Engineer: The target is a KARI N-terminal Rossmann domain-containing protein from Bacillales: MYQAEQLHIPDYLHGKTIAILGYSDEGKEYAQLLREHQISVVIGLRPVDDVWAEAEGDGFDVRTLWEAVESASIIQVW

The starting nanobody, numbered sequentially rather than by an antibody scheme, is: QVQLQESGGGLVQPGGSLRLSCAASGLTSSRFITGWFRQAPGKEREFVAMILISGSITDYADSVKGRFTISRDNGKNTVYLQMDSLKPEDTAVYYCAALLVVEVGGGYIITYKSWGQGTQVTVSS

Predicted starting complex, target first:
Amino acid sequence: MYQAEQLHIPDYLHGKTIAILGYSDEGKEYAQLLREHQISVVIGLRPVDDVWAEAEGDGFDVRTLWEAVESASIIQVW
Amino acid sequence: QVQLQESGGGLVQPGGSLRLSCAASGLTSSRFITGWFRQAPGKEREFVAMILISGSITDYADSVKGRFTISRDNGKNTVYLQMDSLKPEDTAVYYCAALLVVEVGGGYIITYKSWGQGTQVTVSS
């Protein structure tokens, strides 16, 4: 059974669009957790970032950094 | 409440340089994400460059990469766009935009979005 004591979904995220800037292992896990909890997520990357294709392959909406931050209410950098 | 003022535009020959400034007023301690955009006559506004809150993360449009540099003055709430090797196709009105943020729980909430009024850059022989 999964224990998520360190991967909390704060109450203020519900109903918001979250921009996750970067796609590190930690950022990827948090983005997946948000999606599992029905929170809207956009991944913001530079076009040259090697992980762009990986994030799209994982089913995320991937945008450039400005597009991601402009579309979001909350920004997190991982 | 927060106002952005662009400056530094003008007329320059091809191959020349200009430095645009985007100064924020009306706040003493707010953090900003800043972007530069441009609009040529008869065209839609396009992204040029951006700088995140810390100043270490930047992004550029392909058309300006290697020629333009965005930077921040940590002490003055001012963001600059250094434009080198200017070309006639860089002719446009340049706008800055800022996303004001507050830090909450390891992230940032966007509280306000602001646009400047624009500064004309003309690159012509």

Analyst: Every structure and binding outcome here is computed, not measured.

Engineer: The first variant is G35D+G105P+Y108F. Binder G35 in CDR1 grazes target W66. In CDR3, G105 has no steady contact, and Y108 shares a backbone hydrogen bond with target I75. Does it outperform the starting baseline?

Analyst: No, it is predicted to underperform. No reliable pose emerges, so contacts cannot explain why. Replacing two flexible glycines may strain the binder.

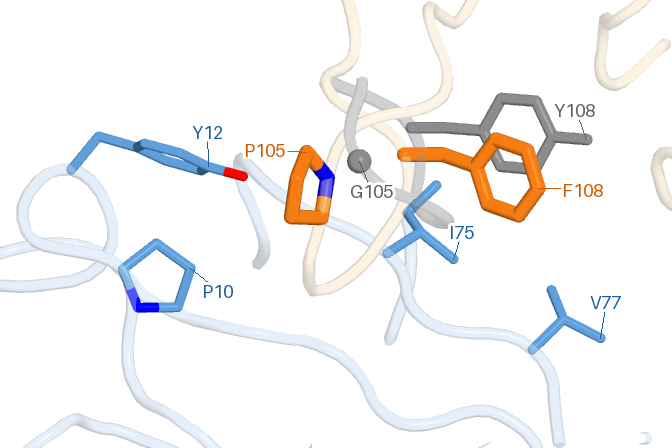
Y108F and G105P near target P10, Y12, I75 and V77, with old side chains gray, new ones orange and target residues blue. Only one of the repeated predictions is pictured each time, with dashes for its possible hydrogen bonds; the text counts only contacts that most of the models share.

Engineer: In CDR3, V104 and I110 rest on target Y12 and I75 and hydrogen-bond to Y12 and S73, respectively. Assess whether V104R+I110V damages binding.

Analyst: It doesn't; predicted binding improves, making this the baseline. Those contacts survive, and V110 also packs against target S73. Valine may fit this strand edge more snugly, though either replacement could be responsible.

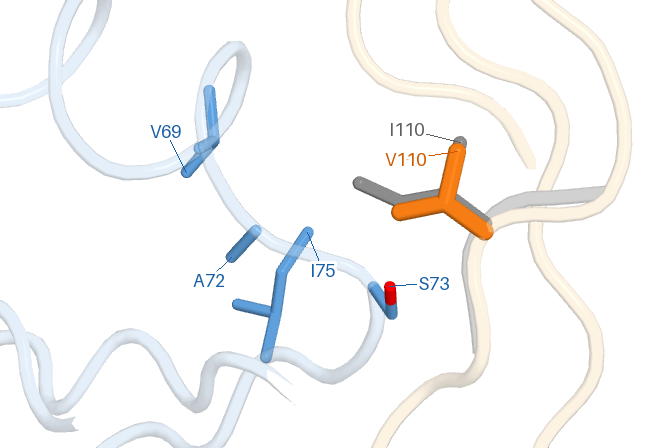
I110V beside target V69, A72, S73 and I75.

Engineer: T34 in CDR1 skims target W66, while L99 in CDR3 lies against W66 and V69. Any benefit from T34D+L99I?

Analyst: Yes, a predicted benefit, and both carry forward. D34 stays peripheral, while I99 also reaches target E70. Binder F32 gains target L21, V69 and I75, as binder F47 and M50 leave W66 and binder L52 leaves L21. The nanobody seems to reseat, putting an aromatic ring on a hydrophobic patch.

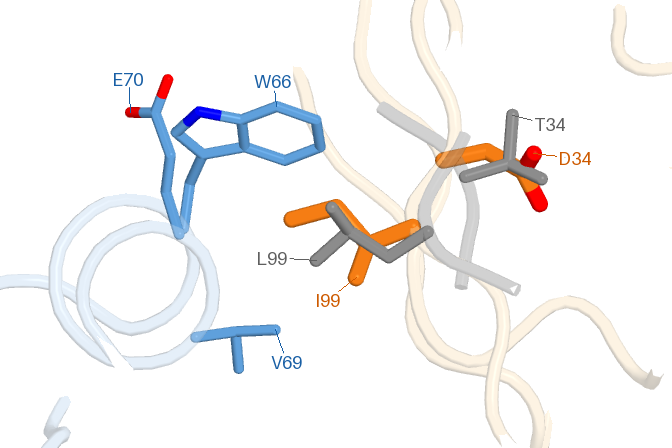
L99I and T34D with target W66, V69 and E70.

Engineer: G35 only brushes target W66, and I109 in CDR3 brushes target S73 and I74. Is G35E+I109Y worse than the baseline?

Analyst: Yes, far worse in the prediction, with no dependable pose. Position 35 normally faces into a nanobody's core, where glutamate's charge would be costly, but the tyrosine may contribute too.

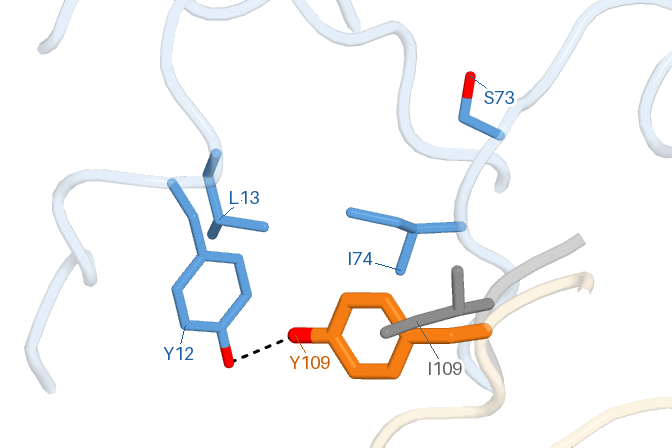
I109Y near target Y12, L13, S73 and I74.

Engineer: D34 is marginal at target W66, as is CDR2's L52 at target L65. Would D34E+L52I bind weaker or stronger?

Analyst: Weaker, the prediction suggests. Both new residues stay marginal. Binder F47 and M50 return to target W66, and binder T58 hydrogen-bonds to target R46, but binder F32 loses its hydrophobic patch. That looks like a slide back to the earlier seating.

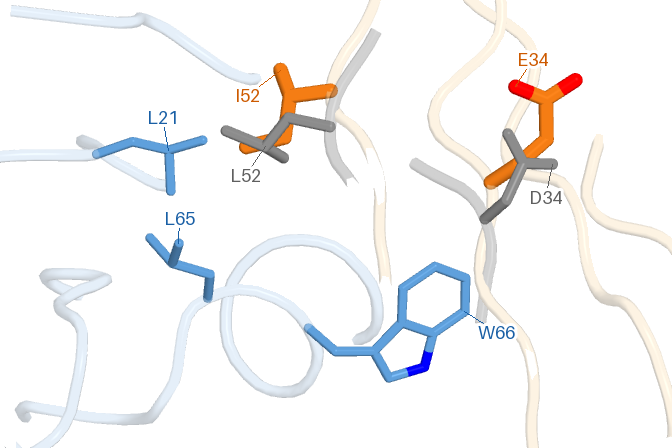
L52I and D34E with target L21, L65 and W66.

Engineer: R104 lies against target Y12, and Y108 both packs and pairs backbones with target I75. Does R104K+Y108I outperform the baseline?

Analyst: No, it is predicted to underperform badly, and its pose is uncertain. Both replacements remove flat groups suited to packing, a possible but unconfirmed cause.

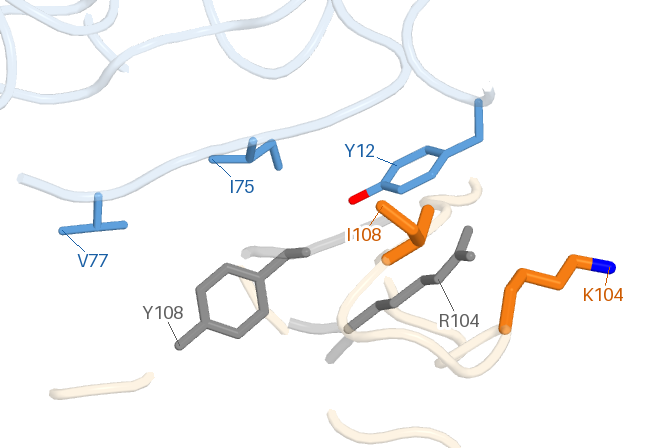
Y108I and R104K laid onto the earlier design's pose, near target Y12, I75 and V77.

Engineer: In CDR3, G107 grazes target I75 and Q76, Y108 holds I75, and K113 hydrogen-bonds to the backbone of target E70. Assess whether G107D+Y108G+K113D damages binding.

Analyst: It does; predicted binding suffers greatly, with no trustworthy pose. Glycine may loosen the strand pairing, and aspartate at 107 would face largely hydrophobic surroundings.

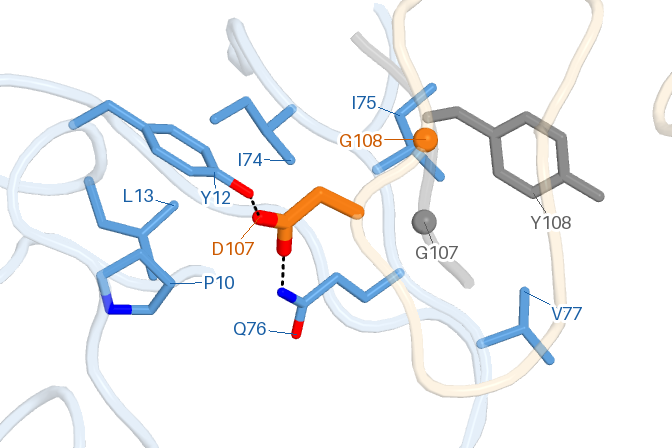
Y108G and G107D near target P10, Y12, L13 and I74 through V77.

Engineer: I57 in CDR2 lightly touches target R46 and L65, and I99 covers target W66, V69 and E70. Any benefit from I57N+I99L?

Analyst: None. It's a large predicted liability, without a settled pose. Leucine at 99 allowed a pose earlier, so the asparagine or the changed context may matter.

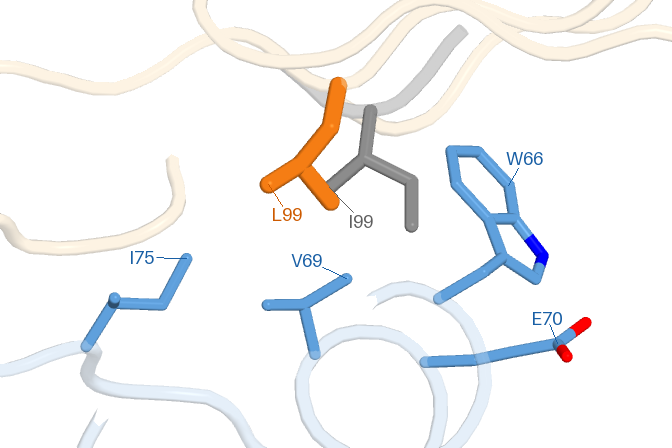
I99L beside target W66, V69, E70 and I75.

Engineer: F32 sits on target L21, V69, I75 and V77. CDR3's V101 skims target I75, which Y108 grips. Is F32L+V101L+Y108F worse than the baseline?

Analyst: Yes, it is predicted to be much worse, and no clear pose forms. Leucine may underfill F32's patch, although Y108F also appears in another variant lacking a pose.

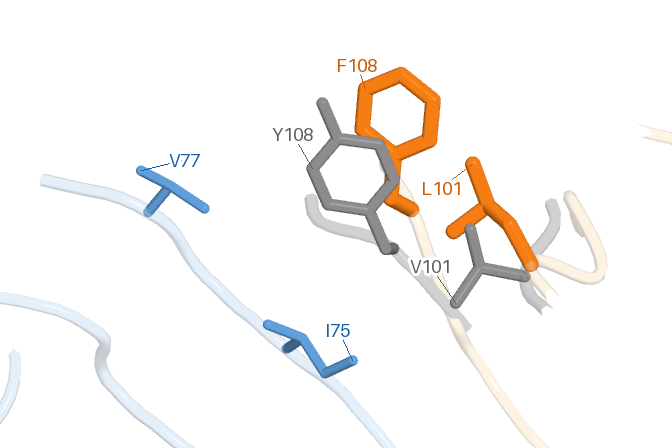
Y108F and V101L laid onto the earlier design's pose, near target I75 and V77.

Engineer: G55 in CDR2 has no stable contact, G107 grazes target I75 and Q76, and K113 bonds to target E70's backbone. Would G55N+G107F+K113E bind weaker or stronger?

Analyst: Stronger, by prediction, so this becomes the baseline. F107 nestles among target P10, Y12, L13, Y30, I74 and Q76, and binder I109 now packs on I74. N55 stays free, while E113 touches target E70 despite their like charges. Filling that hydrophobic pocket probably drives the gain, though no variant isolates it.

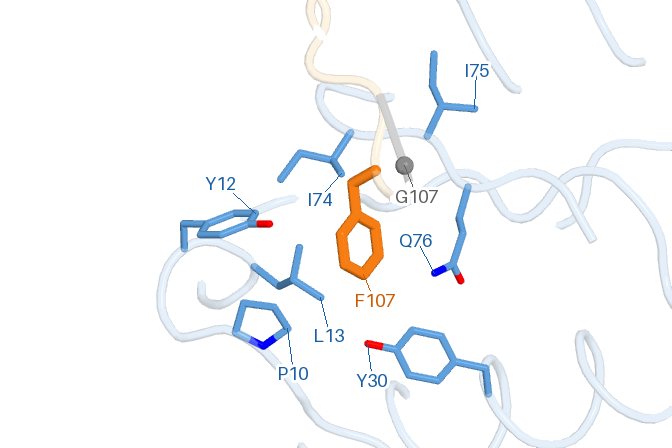
G107F among target P10, Y12, L13, Y30, I74, I75 and Q76.

Engineer: D34 hardly meets target W66, while I99 contacts W66, V69 and E70. Does D34Y+I99Y outperform the baseline?

Analyst: No, it falls far short in the prediction. Y34 stays peripheral, Y99 loses target E70, and binder F32 leaves its patch as the earlier seating returns. Extra bulk at the target helix, or losing aspartate, may shift the binder.

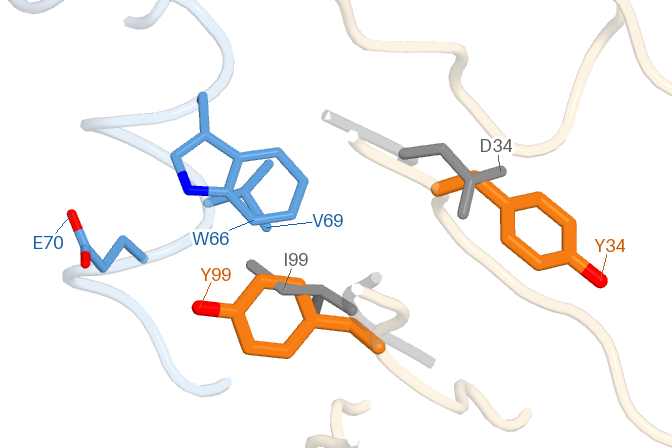
I99Y and D34Y with target W66, V69 and E70.

Engineer: D34 borders target W66, and D59 in CDR2 rests against target R46. Assess whether D34S+D59L damages binding.

Analyst: It does; predicted binding suffers. S34 remains marginal, and L59 keeps target R46 and adds L65, but binder F32 again loses its patch. Leucine also gives up a charge that plausibly complements the arginine.

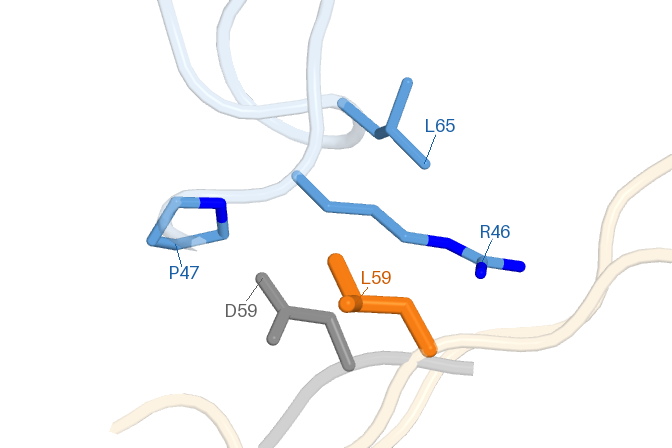
D59L near target R46, P47 and L65.

Engineer: In CDR1, F32 spans target L21, V69, I75 and V77, and I33 lies on target W66 and V69. Any benefit from F32Y+I33V?

Analyst: None. It's a predicted liability. V33 keeps both partners, but Y32 retains only target I75, and binder Y108 loses target V77. A hydroxyl probably suits this nonpolar patch poorly.

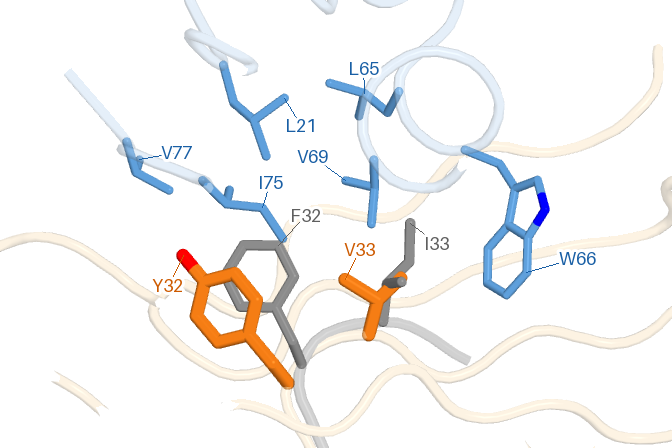
F32Y and I33V with target L21, L65, W66, V69, I75 and V77.

Engineer: In CDR2, T58 skims target R46 and D59 packs against it. Is T58G+D59Y worse than the baseline?

Analyst: Yes, it is predicted to be worse. G58 loses touch, Y59 contacts target R46 and L65, and binder I33 comes off target V69. As with leucine, reaching L65 may not repay the lost negative charge.

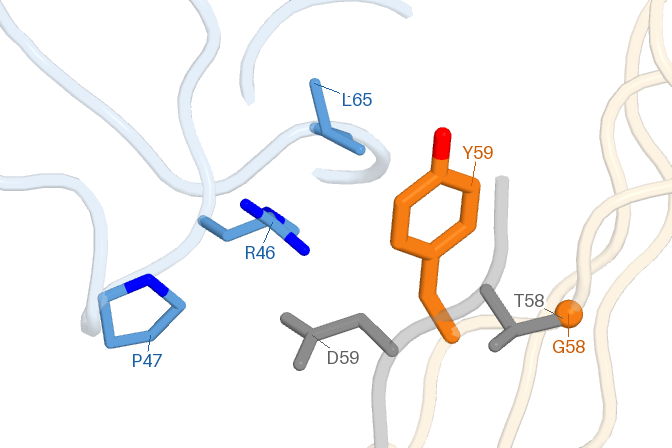
D59Y and T58G near target R46, P47 and L65.

Engineer: G35 and CDR3's A98 both sit at the fringe of target W66. Would G35D+A98P bind weaker or stronger?

Analyst: Much weaker, by prediction. D35 stays at the fringe and P98 loses contact. Binder F32, I33 and I99 lose target V69, W66 and E70, respectively. A buried charge or a proline could distort the strands supporting them.

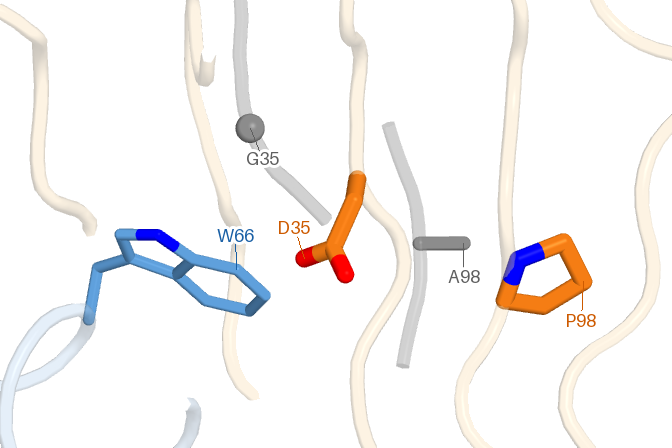
G35D and A98P near target W66.

Engineer: G35 grazes target W66, N55 is free, and R104 packs and hydrogen-bonds with target Y12. Does G35F+N55F+R104I outperform the baseline?

Analyst: No, it is predicted to underperform by a wide margin. I104 keeps both Y12 interactions, F55 reaches target V77, and F35 packs on target W66. However, binder I33 loses W66, and binder F32 loses target L21 and V69. Position 35 may simply lack room for a side chain.

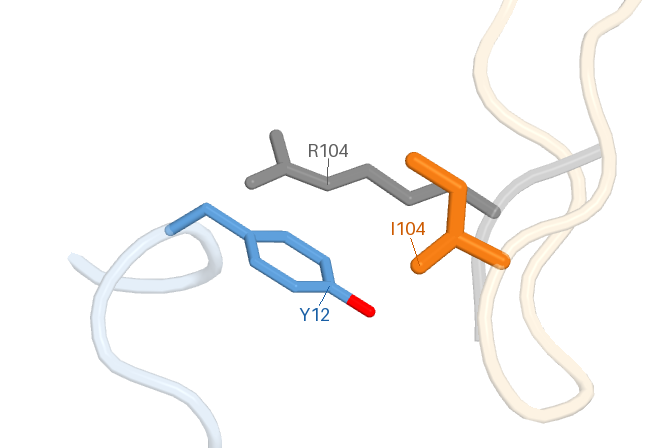
R104I beside target Y12.

Engineer: D34 just brushes target W66, and I109 leans on target I74. Assess whether D34L+I109L damages binding.

Analyst: It does; predicted binding suffers severely. L109 keeps I74, L34 has no steady contact, and binder F32 leaves its patch. That departure accompanies every replacement of D34, suggesting aspartate supports CDR1 indirectly, though it is never changed alone.

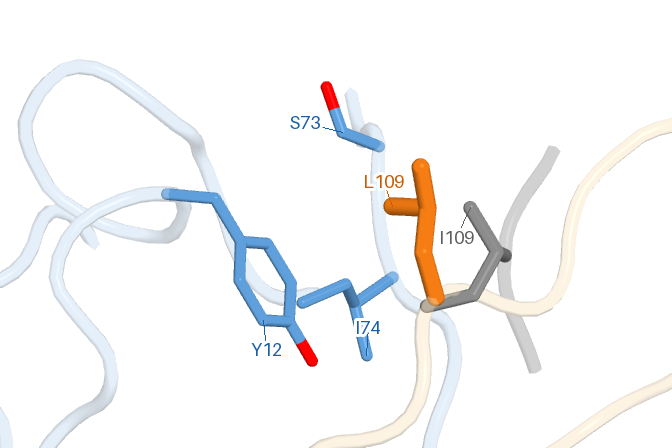
I109L near target Y12, S73 and I74.

Engineer: M50 in CDR2 touches target L65, and F107 fills the pocket around target Y12 and I74. Any benefit from M50V+F107I?

Analyst: None; the prediction makes it a liability. V50 shifts to target W66, I107 keeps only target I74 and Q76, and binder R104 loses target Y12. Isoleucine seems too short to span the pocket.

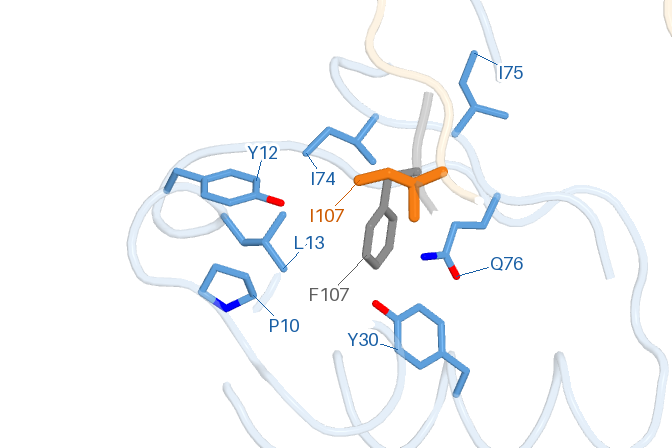
F107I among target P10, Y12, L13, Y30, I74, I75 and Q76.

Engineer: L52 contacts target L21, T58 skims target R46, and Y108 pairs with target I75 while covering I75 and V77. Is L52V+T58E+Y108V worse than the baseline?

Analyst: Yes, far worse as modelled. V52 loses contact, and E58 stays marginal. V108 keeps its backbone bond and I75 packing but misses V77, while binder F32, I99 and I109 each lose a contact. Strand pairing apparently cannot make up for thinner packing.

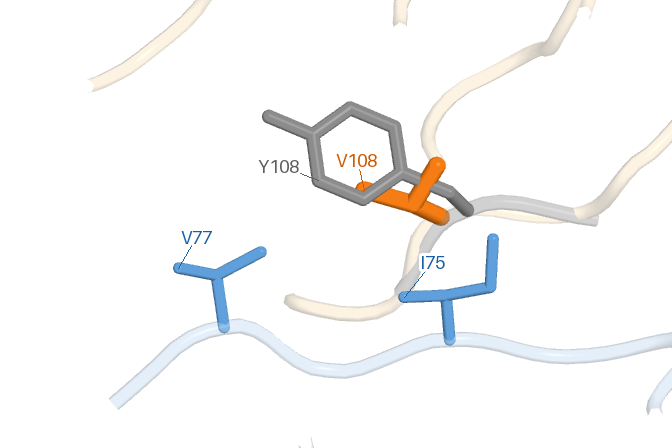
Y108V beside target I75 and V77.

Engineer: Which design is best overall?

Analyst: The one carrying T34D+G55N+L99I+V104R+G107F+I110V+K113E. It has a confidently modelled interface and is predicted to bind far better than the start: QVQLQESGGGLVQPGGSLRLSCAASGLTSSRFIDGWFRQAPGKEREFVAMILISNSITDYADSVKGRFTISRDNGKNTVYLQMDSLKPEDTAVYYCAAILVVERGGFYIVTYESWGQGTQVTVSS

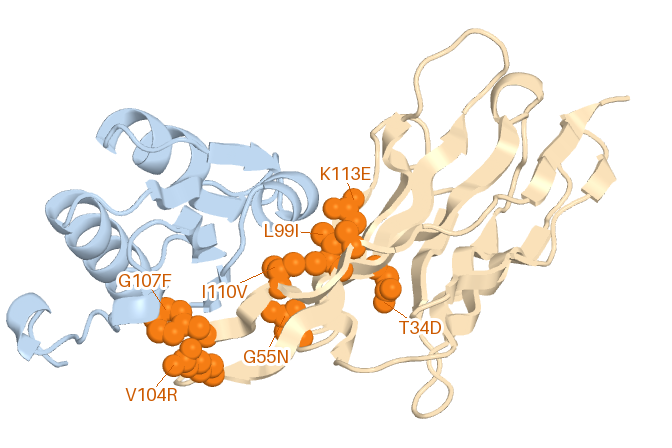
The final complex, with the target pale blue, the binder pale orange and side chains that differ from the start as orange spheres.

Engineer: What does this target want from a binder?

Analyst: The predictions favor strand pairing flanked by hydrophobic packing. Binder Y108 and V110 make backbone bonds to target I75 and S73, with tyrosine also covering target V77. Phenylalanine suits both position 107, in the pocket by target Y12 and I74, and position 32, on target L21, V69, I75 and V77. Binder I33 and I99 supply branched aliphatic side chains for target W66 and V69, while binder F37 and A97 also contact W66. At the edges, binder R104 holds target Y12 and binder D59 meets target R46.

They also favor keeping binder D34 and G35, and avoiding smaller side chains at 107 and 108, a hydroxyl at 32, and added contacts that cost F32 its seat. Because the replacements come in groups, each single-position preference remains an inference.